# Reshaping a nanobody against a Campylobacter monooxygenase

The target is a putative quinol monooxygenase from Campylobacter concisus, possibly a single domain of it. The site combines a helical surface, a strand and neighbouring loops, and mixes aromatic with charged side chains.

Target sequence: MTNLSLKAKSDAKFEKIIKKYMQKSVDDAAFAQFAFSQKEAPNKWILVEIYKDEASFESYRHSENYKAYAKERAGLIDEFDGFALKNETSFSKVKF

Starting nanobody: QVQLQESGGGLVQAGGSLRLSCATSTHLDLIAKMAWFRQAPGKEREFVAVLNLLKGTTDYANSVKNRFTISRDNAKNTVYLQMNSLKPEDTAVYYCAASSKVRDRMTPSDAKNWGQGTQVTVSS

Structure prediction before any mutation:
Amino acid sequence: MTNLSLKAKSDAKFEKIIKKYMQKSVDDAAFAQFAFSQKEAPNKWILVEIYKDEASFESYRHSENYKAYAKERAGLIDEFDGFALKNETSFSKVKF
Amino acid sequence: QVQLQESGGGLVQAGGSLRLSCATSTHLDLIAKMAWFRQAPGKEREFVAVLNLLKGTTDYANSVKNRFTISRDNAKNTVYLQMNSLKPEDTAVYYCAASSKVRDRMTPSDAKNWGQGTQVTVSS
């Protein structure tokens, strides 16, 4: 999970970047990726990235897709706080 | 949240070298910045070096420029401080710190987490 604060007027550009890179990330490595912005604070985002295992995460962070994504987003961010989370329980209508 | 552990301190003669390590409990790509600070007895904690992990940029205190180098090893989730041409004035406890703030400057109040420190002693 990543908690982001974007620079002013960066939300539309950040959304374009996310859309550009998220599908290939899911195709290649991630089990699922979600991007949320706060309804009353559109520059505040939460990214949730789910991987099958540590090896899939390691493979993704070394990919050219990730490197390109990381470079494009870097100039839009004021605050970046990442968390490694343990999946204790999960339920979904669609199997992940 | 993030746990930081320094290592690599010790006793060295003036002109010598040491490499400090700061191991993190999480992936470096989850951290915005990492920095080194130092504290000599009776003095306040002072800035030494910062690595912006998002931008790949570095900055150094003037007193250590061209002698110290901050670097990273993503596979080991570790940040290093290579210290060359050590002087007695470099004698201190060295602390690593992590921050979520992306801005270029690094102050002690920007730190979310601190390591426990490692002693560096430079004999004349």

Every structure and binding effect here comes from computation rather than measurement. Numbering runs sequentially along each chain, not by an antibody scheme. Each candidate adds mutations to the reference, the best design so far.

## T26A and L30R

With T26A and L30R in CDR1, the nanobody is a poorer predicted binder. In the reference, Thr26 only grazes the target's Ala84, while Leu30 rests on Gly82 and Ala84 and forms a backbone hydrogen bond with Gly82. The candidate has no reliable pose, although a charged arginine may suit that nonpolar patch poorly.

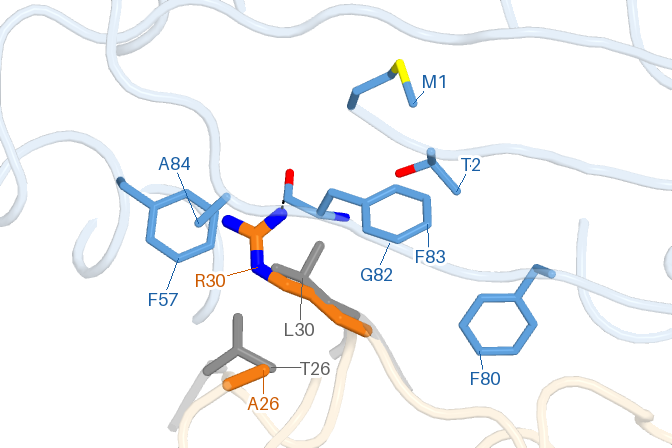
L30R and T26A near target Gly82 and Ala84, with old side chains gray, new ones orange and target residues blue. Dashes in these pictures mark polar contacts in a single prediction; only those that persist from model to model count as bonds in the text.

## H27F, L54Q and S100I

Combining H27F, L54Q and S100I is predicted to strengthen binding. In CDR1, Phe27 keeps histidine's contact with target Phe57 and adds Arg61 and Ala84. In CDR2, Gln54 stays against target Phe80 and hydrogen-bonds to Arg73, which leucine's side chain cannot do. In CDR3, Ile100 gives up serine's hydrogen bond to target Glu79 but packs along Glu79, Phe80 and Asp81, preserving the backbone bond to Phe80.

Elsewhere, the binder's Asp29 gains a salt bridge with Arg61, its Lys55 reaches Ala74, and its Lys112 loses packing against Asp81. Added nonpolar contact may help, but the individual effects cannot be separated. All three mutations enter the reference.

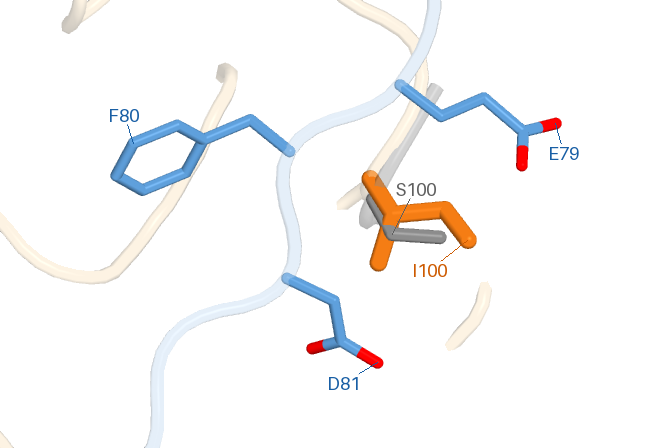
S100I beside target Glu79, Phe80 and Asp81.

## F27L, I100W and K112R

The set F27L, I100W and K112R is predicted to be severely damaging, and no dependable pose emerges. Leucine removes the ring lying on target Phe57, tryptophan may crowd the strand around Phe80, and arginine retains the charge that pairs with Asp81. The responsible change is unclear.

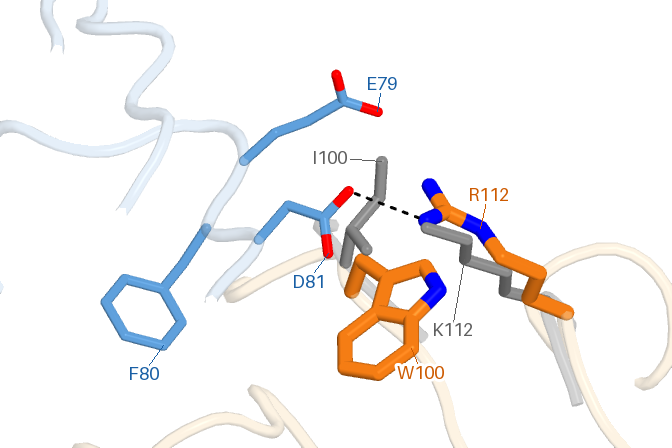
I100W and K112R with target Glu79, Phe80 and Asp81.

## D29Y, K55E and K101N

After D29Y, K55E and K101N, the candidate is much less likely to bind, by the model. Tyrosine cannot reproduce Asp29's salt bridge with target Arg61. The other mutations reverse a charge beside target Ala74 and remove one near Asp78 and Glu79. Without a trustworthy pose, the new contacts are unknown.

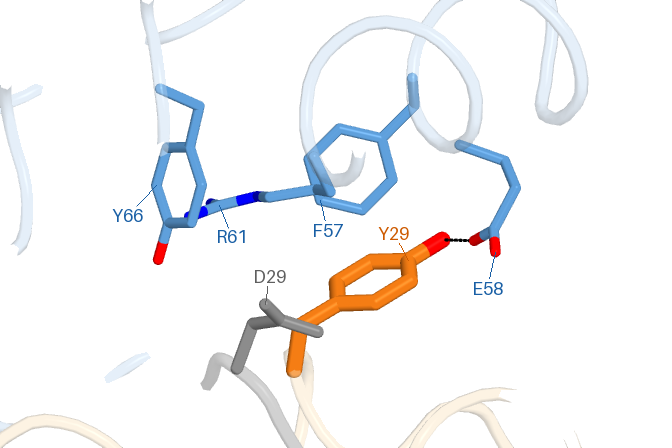
D29Y among target Phe57, Glu58, Arg61 and Tyr66.

## D29W, K55E and P108L

With D29W, K55E and P108L, the modelled interaction gets stronger. Asp29 touched target Arg61 and Tyr66; Trp29 also covers Phe57 and His62 and hydrogen-bonds to Glu58. Its broad ring and NH donor plausibly compensate for the lost salt bridge, even though the binder's Phe27 loses contact with Arg61.

Glu55 stays on target Ala74 and adds a hydrogen bond to the Gly75 backbone, so K55E did not by itself doom the previous candidate. Position 108 in CDR3 makes no lasting contact with either side chain. This becomes the reference.

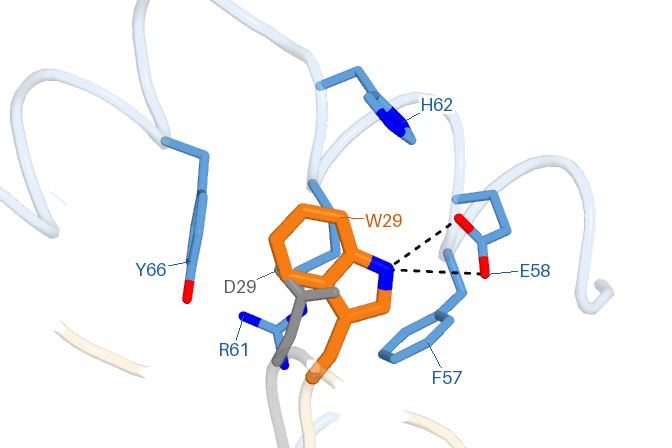
D29W with target Phe57, Glu58, Arg61, His62 and Tyr66.

## T26S, L30V and Q54R

Introducing T26S, L30V and Q54R is predicted to weaken binding sharply, leaving the pose unresolved. Thr26 is peripheral, but valine shortens the side chain lying across target Gly82, Phe83 and Ala84. Arginine at binder position 54 could also repel Arg73, glutamine's hydrogen-bond partner.

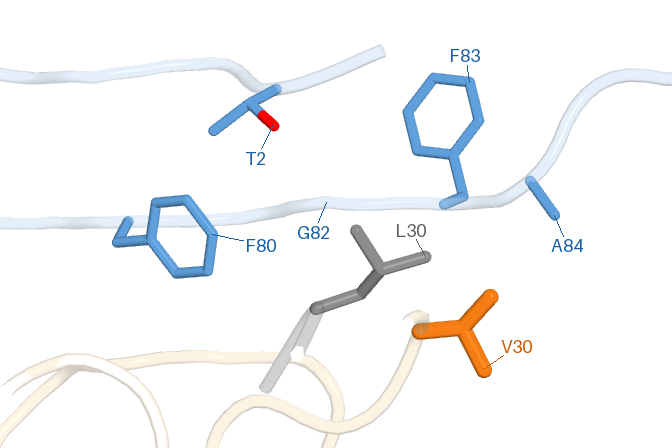
L30V near target Phe80, Gly82, Phe83 and Ala84.

## W29I, A32H and I100D

W29I, A32H and I100D give a far poorer predicted binder. No convincing pose is found, but each change carries a chemical risk. Isoleucine lacks tryptophan's ring and its donor to target Glu58, histidine adds bulk where Ala32 meets target Phe80, and aspartate brings negative charge between target Glu79 and Asp81.

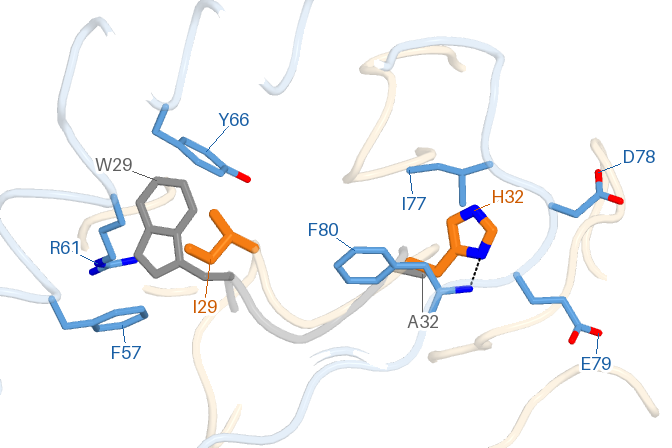
W29I and A32H with target Phe57, Arg61, Tyr66 and Phe80.

## F27Y, L30K and K101Y

Together, F27Y, L30K and K101Y are predicted to be very damaging. Tyrosine adds a hydroxyl where Phe27 meets target Glu54, Phe57 and Ala84, while the binder loses a positive charge near Glu79. Lysine, like arginine earlier, puts charge in Leu30's nonpolar setting. The model settles on no pose, so these remain only suspects.

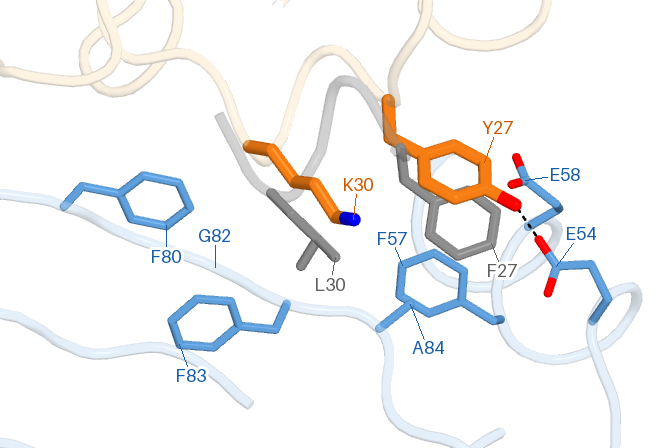
L30K and F27Y near target Glu54, Phe57, Gly82 and Ala84.

## F27E, L30F and K112L

The modelled interaction gets weaker with F27E, L30F and K112L. Glu27 replaces aromatic packing with a negative charge close to target Glu54 and Glu58, and Leu112 abandons the salt bridge to Asp81. The binder's Trp29 also loses its bond to Glu58. Phe30 keeps leucine's contacts and reaches target Phe57, but the electrostatic costs probably outweigh any benefit.

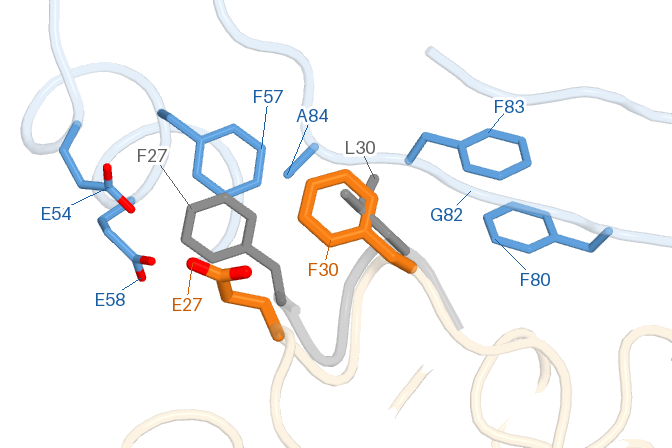
L30F and F27E with target Glu54, Phe57, Glu58 and Gly82.

## F27I and I100V

The pair F27I and I100V is predicted to weaken binding. Ile27 still touches target Phe57 but loses Glu54 and Ala84. Val100 preserves isoleucine's contacts with target Glu79 and Asp81 and the backbone bond to Phe80. That points tentatively to reduced coverage at position 27.

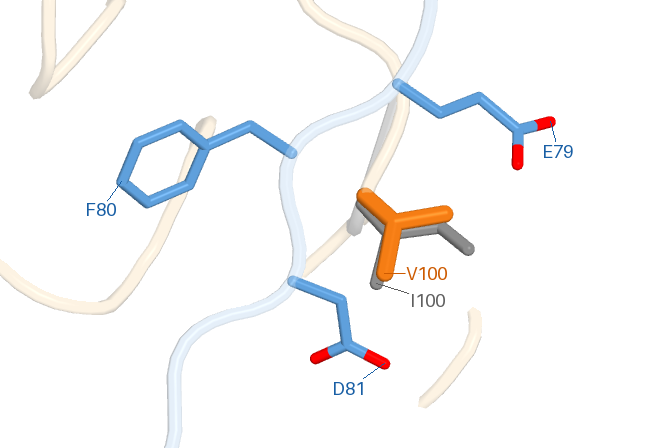
I100V beside target Glu79, Phe80 and Asp81.

## W29F, L30F and E55D

Carrying W29F, L30F and E55D, the nanobody is far less likely to bind, by the model. Phe29 picks up target Tyr60 but loses His62 and the bond to Glu58. Phe30 packs where leucine did, without the backbone bond to Gly82. The shorter Asp55 leaves target Ala74 and Gly75 for Lys71.

The binder's Asn74 gains a hydrogen bond to Arg61, while its Phe27 loses target Glu54. Even conservative substitutions seem able to shift the fit.

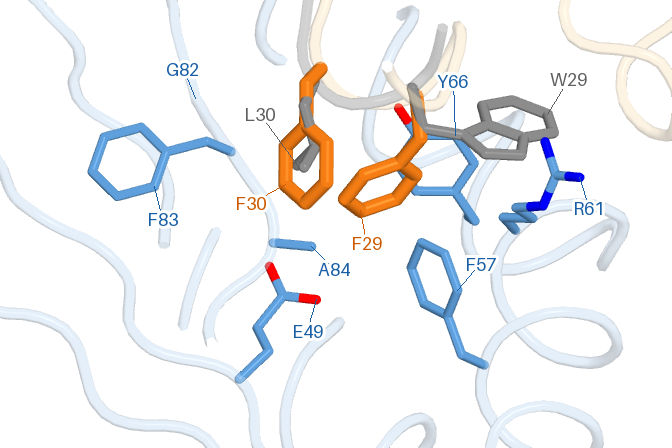
W29F and L30F with target Phe57, Arg61, Tyr66, Gly82 and Ala84.

## F27W, I31L and V102L

Applying F27W, I31L and V102L yields a much poorer predicted binder, with no reliable pose. In the reference, Ile31 merely brushes target Phe80, whereas Val102 lies along Ile77, Asp78 and Glu79, backbone-bonded to Asp78. Extra bulk there, or at position 27 against target Phe57, may disturb the fit.

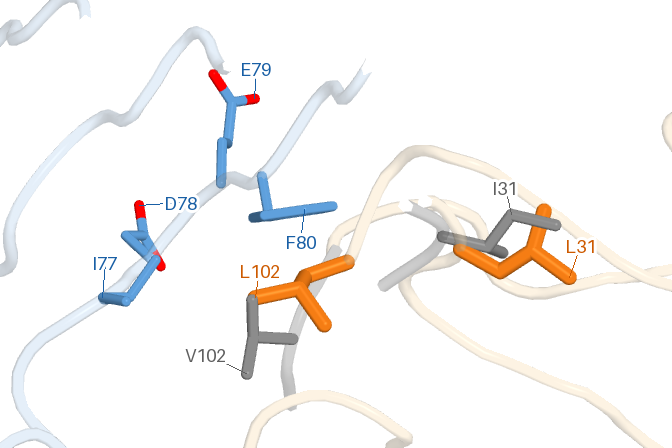
V102L and I31L near target Ile77, Asp78, Glu79 and Phe80.

## W29D and V102H

With W29D and V102H, the modelled interaction gets much weaker. Asp29 retains only target Arg61 from tryptophan's broad footprint. His102 keeps Ile77 and the backbone bond to Asp78, but no longer packs against Asp78 or Glu79. Although the binder's Ile100 gains packing on Phe80, lost coverage in both loops likely dominates.

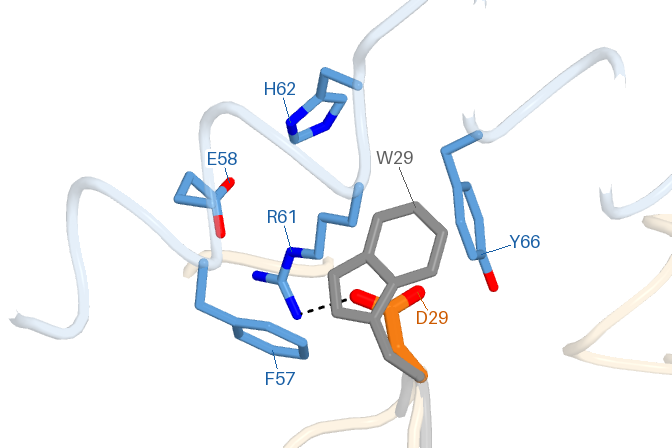
W29D with target Phe57, Glu58, Arg61, His62 and Tyr66.

## K33S and K112R

The combination of K33S and K112R is predicted to be advantageous. Position 33 in CDR1 has no steady target contact before or after, and Arg112 maintains lysine's salt bridge to target Asp81, so these contacts do not explain the gain. K112R is evidently compatible with the site, despite appearing in an earlier setback. Both mutations join the reference.

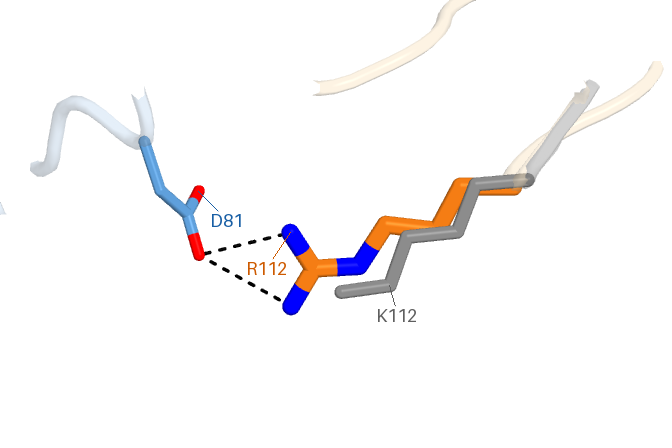
K112R beside target Asp81.

## W29F, Q54L and I100T

Making W29F, Q54L and I100T is predicted to weaken binding greatly. Phe29 holds target Phe57 and Arg61 but loses His62, Tyr66 and the Glu58 bond. Leu54 trades its bond to target Arg73 for packing on Ile77. Thr100 gains a hydrogen bond to Glu79, while the binder's Val102 loses contact with that residue. The shrunken footprint on the helical surface is a plausible cause.

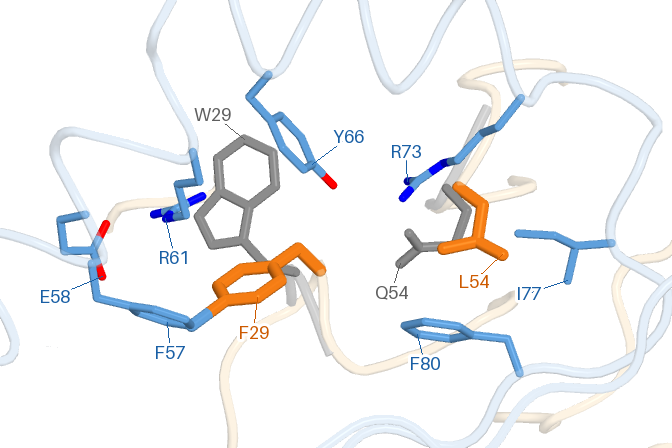
W29F and Q54L with target Phe57, Arg61, Arg73, Ile77 and Phe80.

## I31F and A32I

The CDR1 mutations I31F and A32I are predicted to be highly damaging, and the model cannot place the candidate with confidence. Both enlarge side chains near target Phe80. As with histidine at position 32, crowding is a reasonable but unproven explanation.

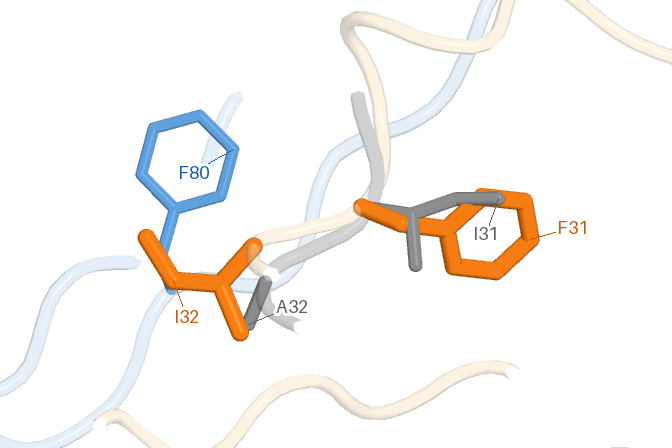
A32I and I31F beside target Phe80.

## The resulting nanobody

The best design carries H27F, D29W, K33S, L54Q, K55E, S100I, P108L and K112R. It is a far better predicted binder than the start, though confidence in its interface is only moderate.

Final sequence: QVQLQESGGGLVQAGGSLRLSCATSTFLWLIASMAWFRQAPGKEREFVAVLNLQEGTTDYANSVKNRFTISRDNAKNTVYLQMNSLKPEDTAVYYCAASIKVRDRMTLSDARNWGQGTQVTVSS

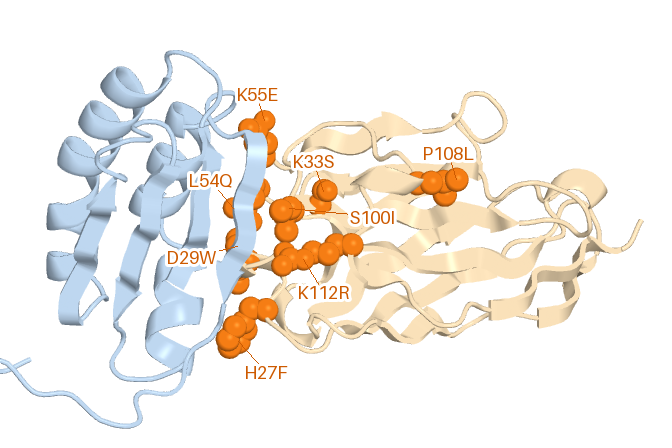
The whole final complex, with the target pale blue, the binder pale orange and side chains that differ from the start as orange spheres.

## What this target wants

Because mutations came in groups, single-position preferences are inferences. In CDR1, the predictions favor Phe27 and Trp29 over the target's Phe57, with tryptophan also bonding to Glu58. They favor Leu30 across Gly82 to Ala84 and a small Ala32 against Phe80. In CDR2, Gln54 and Glu55 supply hydrogen bonds to target Arg73 and Gly75.

In CDR3, the predictions favor branched, nonpolar Ile100 and Val102, whose backbones bond to the target strand. The positive Lys101 and Arg112 form salt bridges with target Glu79 and Asp81 in the final model.

They disfavor negative charge at binder positions 27 and 100, positive charge at 30 and 54, extra bulk at 32 and 102, and giving up the tryptophan at 29.